# Side-chain swaps in a minibinder for a Halomicrobium zhouii response regulator

The target, from a response regulator receiver domain-containing protein of Halomicrobium zhouii: MAVVEDVGQDTDPEGDEVDAPVEVLVVDDEPDLADLVQEFLERADDALVVTTATNARTGLQLVRERSFDAVVSDYHMLTMDGLTFLDRVADTEPAPPGILFSSDDAPELVEAAHDAGVPFVHKRMRSERFDRLASRVRTLAEDRRN

The starting design, a 78-residue minibinder: SMTPAEKRKLVKYLRGRILKLKHFSNFLVVQIGEAKAAIARGEDVALNRRRVRRRKGILARNRAGIVESKAEIAEILA

In silico complex, binder last:
């Protein structure tokens, strides 16, 4: 790749950055569900580019190897629950913001996410919940770009 | 062999998995119904037929996963 691309010389680079793809990592140990979350997020907002992982170890490896604007994790995963996983993501450099996206809304879980400063979106498994998740992801990505 | 702490962690995981698969199954039922209605209206018929087939396959796998997870919990707690 030559530096001759001069992508930084576009007449409206700030506008392009606002419209730039938002890279999202989705971690869920049910592959069919991870795929469906990707499908619905990308339908809800075509700026979202979703990568999926089906376990926390792969998710951490991806965060270390690539640049993500947000990480979306399910809670109930076998080797490492989603809050522990997102805590490990927060220790990476740079650390993308995390969102917990779970079917489990037990008050103890919701309180634990709030105490950890991790946004929580409930999987009611309706199309509008994916719109809400996409909106939350976009907001976190925009805040991180400050 | 699993320690009591490992058994509790696995049971908690399996119960969460059952909840997740039940919610996912409910969503799939709704999605299948919407795709069938679109077919009846003549909207994107080939696409919606593929959606029905694929989502029915996922629904069957979900239902099997729920049965399997319940059986695993029963074995752990036995």
């Amino acid at each position: 790749m030559a530096v001759v691309e001069d992508v930084g010389q576009d007449t409206d680079p700030e506008g392009d950055e606002v419209d730039a793809p938002v890279e999202v990592l989705v971690v869920d140990d049910e592959p069919d569900l991870a795929d469906l979350v990707q499908e619905f997020l990308e339908r809800a907002d075509d700026a979202l580019v979703v990568t999926t992982a089906t376990n926390a170890r792969t998710g951490l490896q991806l965060v270390r190897e690539r640049s993500f604007d947000a990480v979306v994790s399910d809670y109930h995963m076998l080797t490492m629950d989603g809050l522990t996983f997102l805590d490990r993501v927060a220790d990476t450099e740079p650390a993308p913001p995390g969102i917990l996206f779970s079917s489990d809304d037990a008050p103890e879980l919701v309180e634990a996410a709030h105490d950890a400063g991790v946004p929580f979106v409930h999987k009611r498994m309706r199309s509008e919940r994916f719109d809400r998740l996409a909106s939350r992801v976009r907001t976190l990505a925009e805040d991180r770009r400050n | 062999s699993m320690t009591p702490a490992e058994k509790r962690k696995l049971v908690k995981y399996l119960r969460g998995r059952i909840l997740k698969l039940k919610h996912f199954s409910n969503f799939l039922v709704v999605q299948i119904g919407e795709a069938k209605a679109a077919i009846a209206r003549g909207e994107d018929v080939a696409l919606n037929r593929r959606r029905v087939r694929r989502r029915k396959g996922i629904l069957a796998r979900n239902r099997a996963g729920i049965v399997e997870s319940k059986a695993e919990i029963a074995e752990i707690l036995a």

The target site includes acidic residues (D28, D29, E30, D32, E39, D74), a hydrophobic helical surface (L33, L36, F40, F130) and a loop running from Y75 to L78. The binder meets it with two helices. Each candidate makes one swap in the parent, the best design so far, and is compared with it. All structures and binding effects here come from a model, so experiments might tell a different story.

## K20A

Q: What happens when the binder's K20, in helix 1, becomes alanine?

A: Predicted affinity decreases, and the parent stays. K20 forms salt bridges with the target's D28, D29 and D74 and rests against E30 and L33. The candidate has no reliably modelled pose, but alanine probably leaves this acidic cluster without a countercharge.

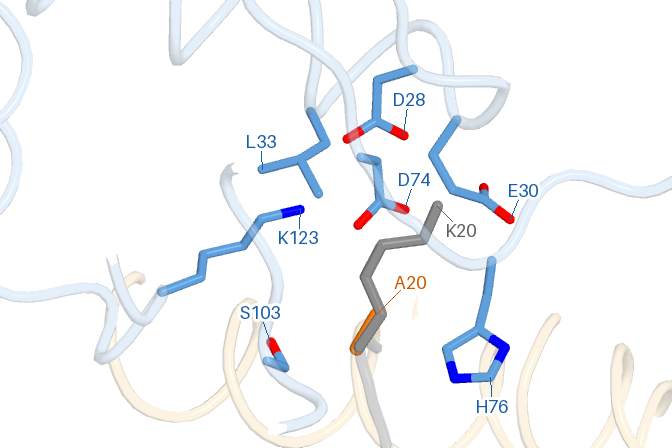
K20A, with the old side chain in gray, the new in orange, and target residues including D28, E30 and D74 in blue. The close-ups each come from a single predicted structure, whose polar contacts are dashed; some don't hold up in repeat predictions, and the text doesn't count them.

## F27L

Q: How does leucine fare in place of the binder's F27, in helix 1?

A: Predicted affinity decreases sharply, so F27 stays. Its ring lies against the target's L36, F40, M125, R126 and F130. The candidate cannot be placed with confidence; leucine, though hydrophobic, may be too small to cover this patch.

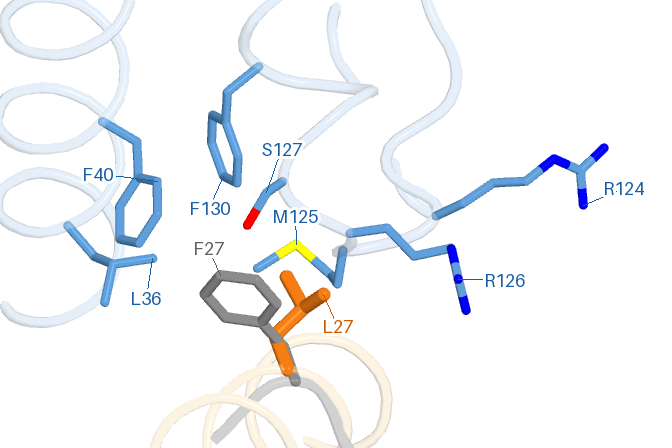
F27L laid onto the parent's pose, near target L36, F40, M125 and F130.

## F27I

Q: What does isoleucine do at the same position?

A: Again there is a large decrease in predicted affinity, and the swap is dropped. The binding geometry is uncertain here too. Together, the two swaps suggest that the patch around the target's F40 and F130 favors a broad aromatic ring over a smaller branched chain.

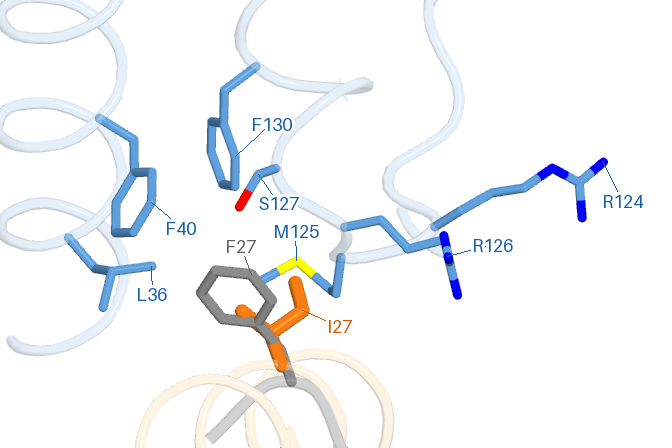
F27I laid onto the parent's pose, near target L36, F40, M125 and F130.

## F24M

Q: What if the binder's F24, in helix 1, becomes methionine?

A: Predicted affinity decreases steeply, leaving the parent in place. F24 touches the target's D32, L33, L36 and M125, whereas the candidate finds no dependable pose. Flexible methionine may hold this surface less firmly than a rigid ring.

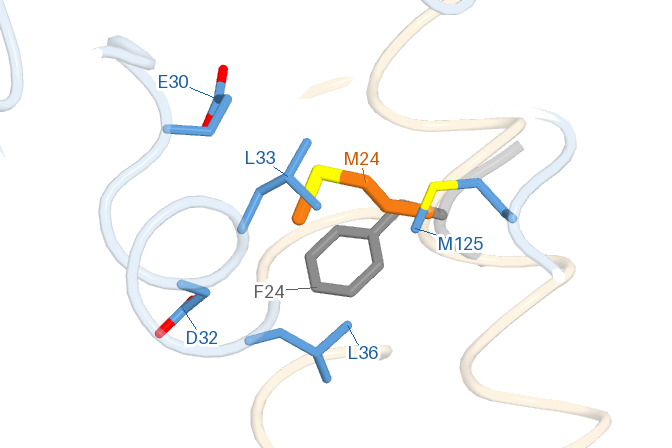
F24M laid onto the parent's pose, near target D32, L33, L36 and M125.

## F24I

Q: How does isoleucine fare in place of the binder's F24?

A: Predicted affinity increases greatly, and this candidate becomes the parent. I24 keeps the target's L33 and M125 but gives up D32 and L36. Target L36 also loses the binder's F27 and instead meets its L28 and I58. A compact, branched side chain may let the helices settle more snugly. Given the methionine result, removing the ring is not enough in itself.

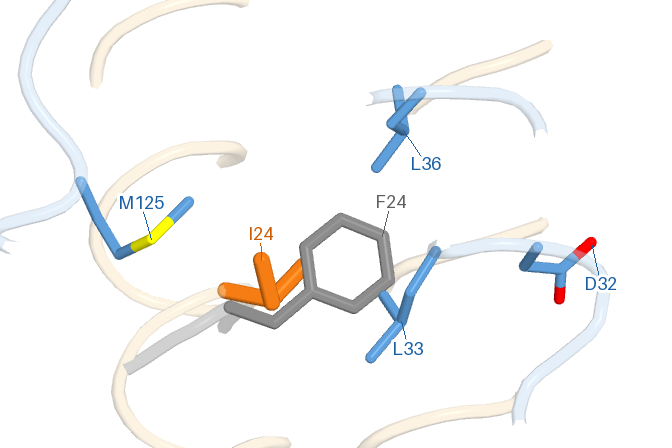
F24I with target D32, L33, L36 and M125.

## L28F

Q: What follows when the binder's L28, in helix 1, becomes phenylalanine?

A: The result is a large decrease in predicted affinity, so L28 stays. In the parent it nestles against the target's L36. The candidate's pose is unresolved, but the larger ring plausibly crowds a space that leucine already fills.

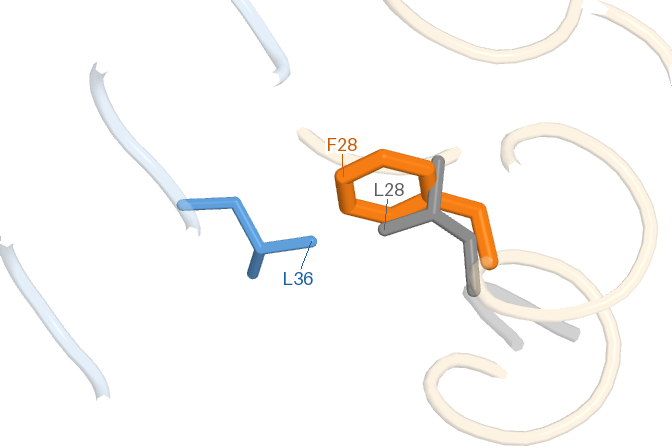
L28F with target L36.

## L10R

Q: What does arginine do in place of the binder's L10, early in helix 1?

A: Predicted affinity increases, and the parent now carries L10R+F24I. Both side chains only graze the target's L78, so contacts do not explain the gain. Longer-range attraction to this acidic target is one possibility.

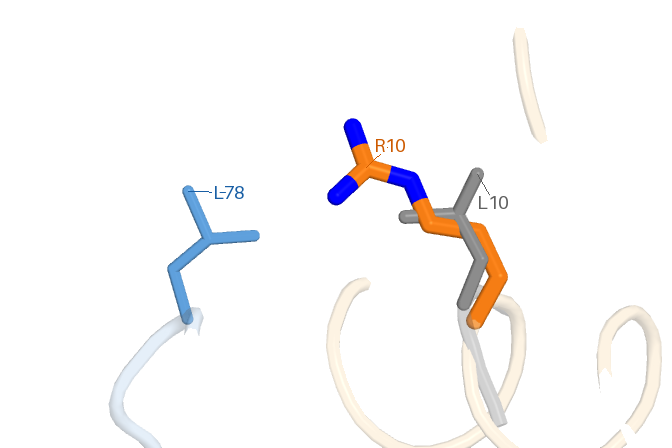
L10R with target L78.

## V30T

Q: What if the binder's V30, in helix 1, becomes threonine?

A: Predicted affinity is about the same, and the swap is not kept. Neither residue holds a lasting contact with the target, so the added hydroxyl presumably has little to act on.

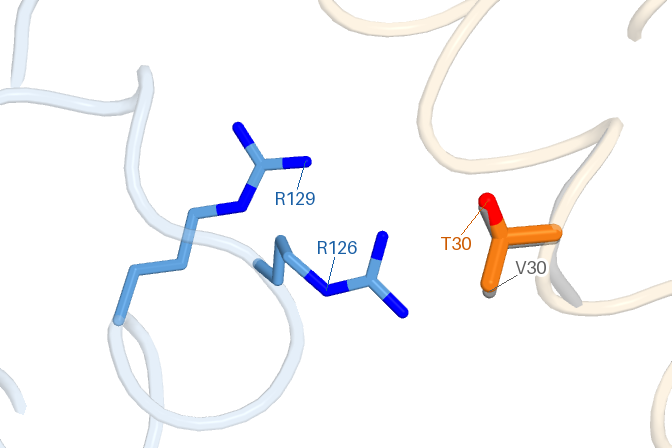
V30T with target R126 and R129.

## R54E

Q: What happens when the binder's R54, in helix 2, becomes glutamate?

A: Predicted affinity hardly moves, and the parent stays. R54 forms a salt bridge with the target's E39, while E54 has no persistent partner. That bridge appears dispensable, perhaps because the binder's R55 also pairs with E39.

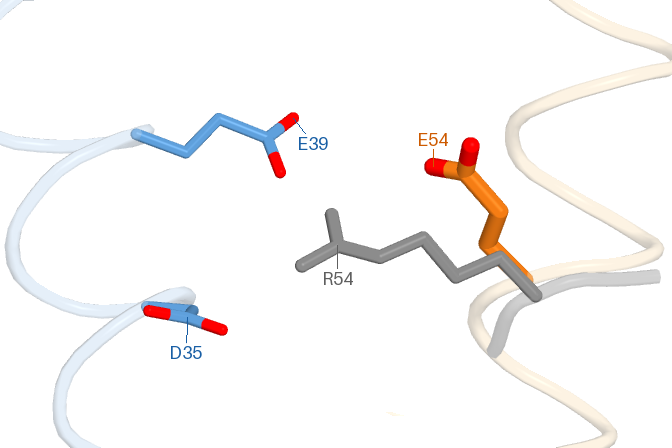
R54E with target D35 and E39.

## L21Y

Q: How does tyrosine fare in place of the binder's L21, in helix 1?

A: The swap decreases predicted affinity and is dropped. L21 leans on the target's E30. Y21 keeps that contact, adds a hydrogen bond to E30 and reaches target L33. The added contacts do not account for the loss, though fitting a bulky polar ring here may cost more than they return.

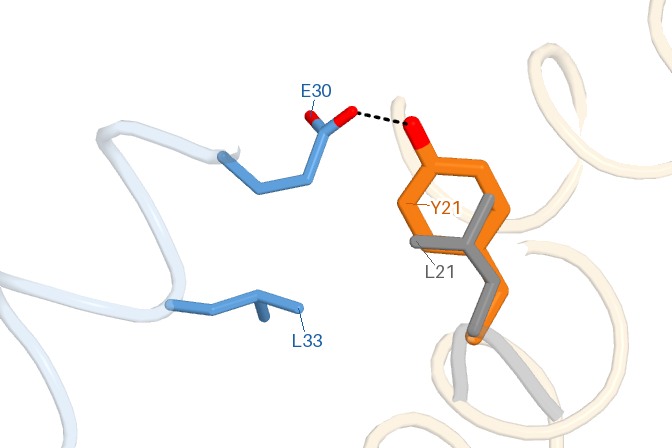
L21Y with target E30 and L33.

## K22G

Q: What follows when the binder's K22, in helix 1, becomes glycine?

A: There is no clear change in predicted affinity, so K22 stays. Neither residue steadily engages the target. Glycine tends to loosen helices, but no such cost shows in this comparison.

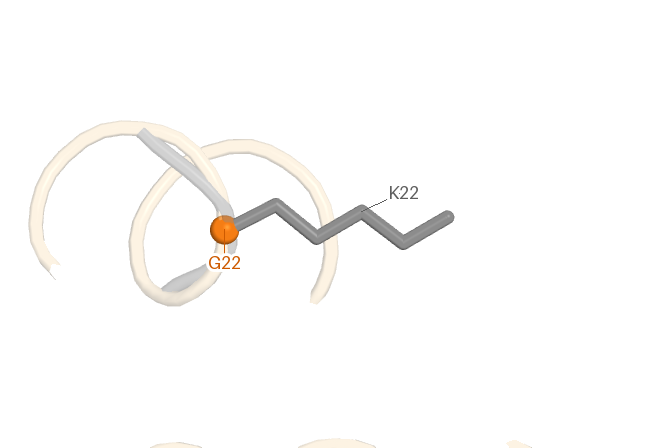
K22G, with no target residue near enough to draw.

## E34Y

Q: What does tyrosine do in place of the binder's E34, late in helix 1?

A: Predicted affinity stays roughly level, and the parent is unchanged. Neither glutamate nor tyrosine maintains contact with the target, which suggests that this position lies outside the working interface.

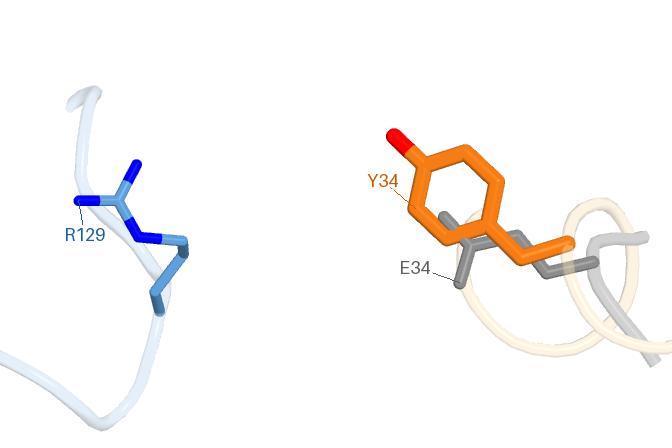
E34Y with target R129.

## R61S

Q: What if the binder's R61, in helix 2, becomes serine?

A: Predicted affinity decreases, so R61 is retained. Arginine forms a salt bridge with the target's D32, which the short, neutral serine scarcely reaches. A new bridge appears between the binder's R54 and the target's D35, but it apparently does not make up the loss.

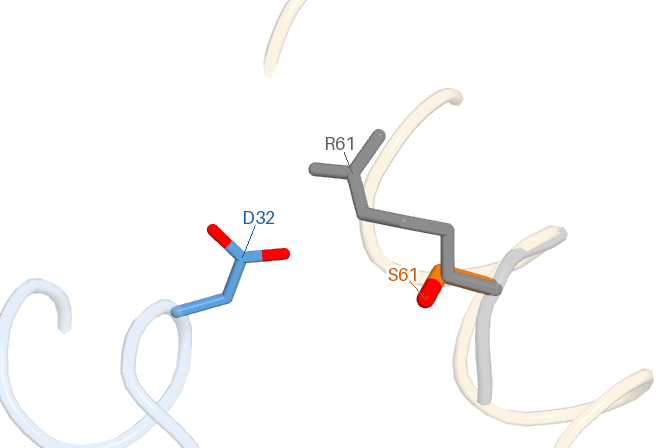
R61S with target D32.

## R51Q

Q: How does glutamine fare in place of the binder's R51, in helix 2?

A: The candidate roughly matches the parent in predicted affinity and is not adopted. R51 sits near the target's R43, another positive charge. Glutamine removes that pairing and just brushes target E39, so the repulsion is probably mild.

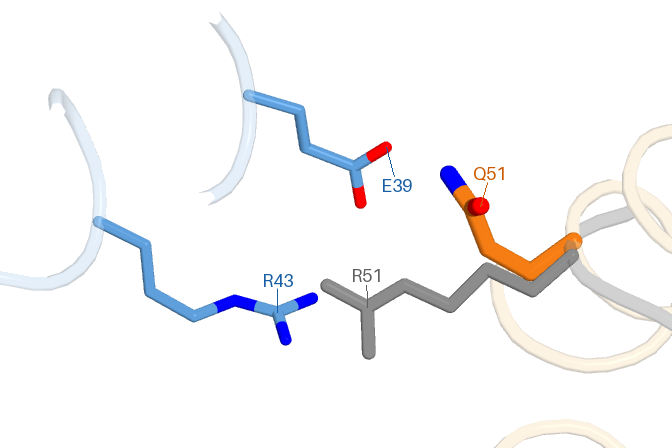
R51Q with target E39 and R43.

## K12Y

Q: What happens when the binder's K12, in helix 1, becomes tyrosine?

A: The swap increases predicted affinity and joins the parent. Lysine makes only glancing contact with the target's Y75 and H76, whereas tyrosine packs against both. Its flat ring likely offers these aromatic loop residues a better surface than a flexible, charged chain does.

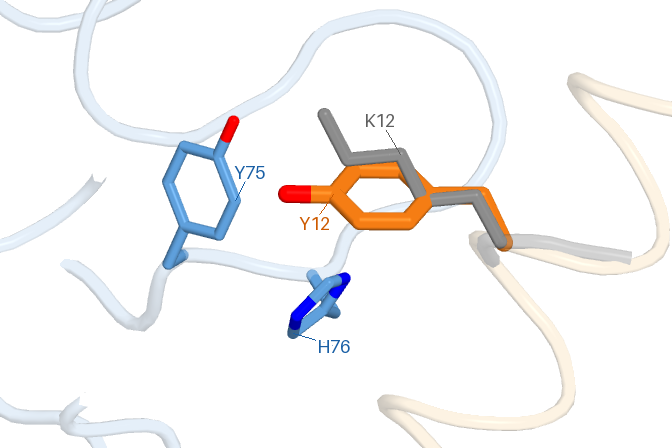
K12Y with target Y75 and H76.

## R51N

Q: What does asparagine do in place of the binder's R51?

A: Predicted affinity is essentially unchanged, and the parent stays. N51 removes the positive charge near the target's R43 and forms no stable contact of its own. As with glutamine, relieving this apparent repulsion seems to matter little.

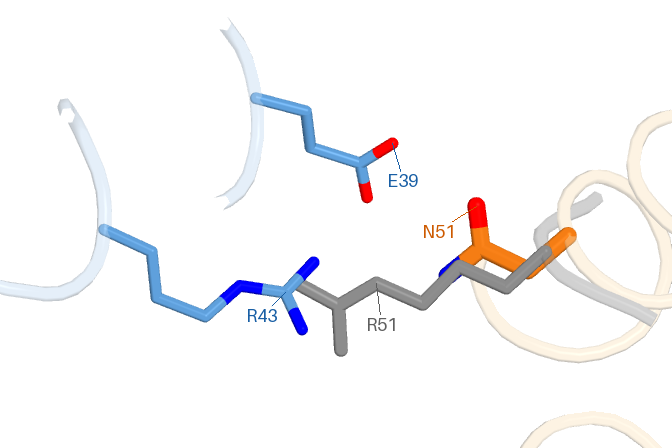
R51N with target E39 and R43.

## L10R+K12Y+F24I

The best design overall carries L10R+K12Y+F24I, with a large increase in predicted affinity over the start and a confidently modelled interface.

Its sequence: SMTPAEKRKRVYYLRGRILKLKHISNFLVVQIGEAKAAIARGEDVALNRRRVRRRKGILARNRAGIVESKAEIAEILA

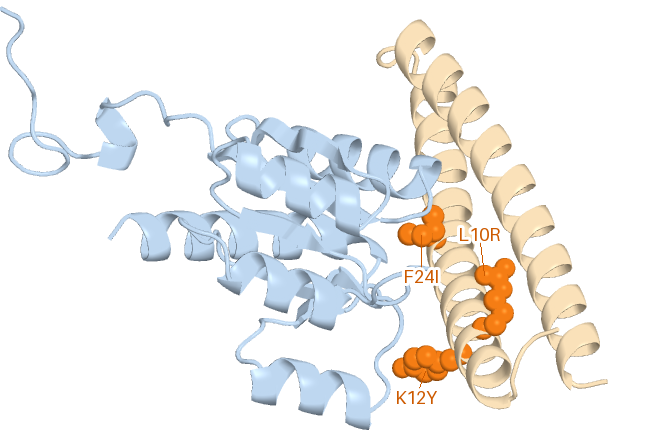
The whole final complex, with the target in pale blue, the binder in pale orange and the L10R+K12Y+F24I side chains as orange spheres.

## What this target wants from a binder

The predictions favor positive side chains that reach particular acids: binder K20 at the target's D28, D29 and D74, and binder R61 at target D32. Arginine is also preferred to leucine at binder position 10, although it hardly touches the target. The charges at binder positions 51 and 54 matter little when changed singly, as do the swaps tried at 22, 30 and 34.

On the hydrophobic surface, the predictions favor a specific shape at each binder position: compact, branched I24 against target L33, aromatic F27 against target F40 and F130, and L28 against target L36. At the target's Y75 and H76, they favor a tyrosine ring at binder position 12. The neighboring binder Y13 also contacts this loop, and binder R17 and R55 pair with target E30 and E39 respectively, but no candidate tests these positions.

The swaps to avoid, by these predictions, are those that trim the binder's K20 or R61 to small neutral residues, put leucine or isoleucine at 27 or methionine at 24, or bring bulky rings to 21 or 28.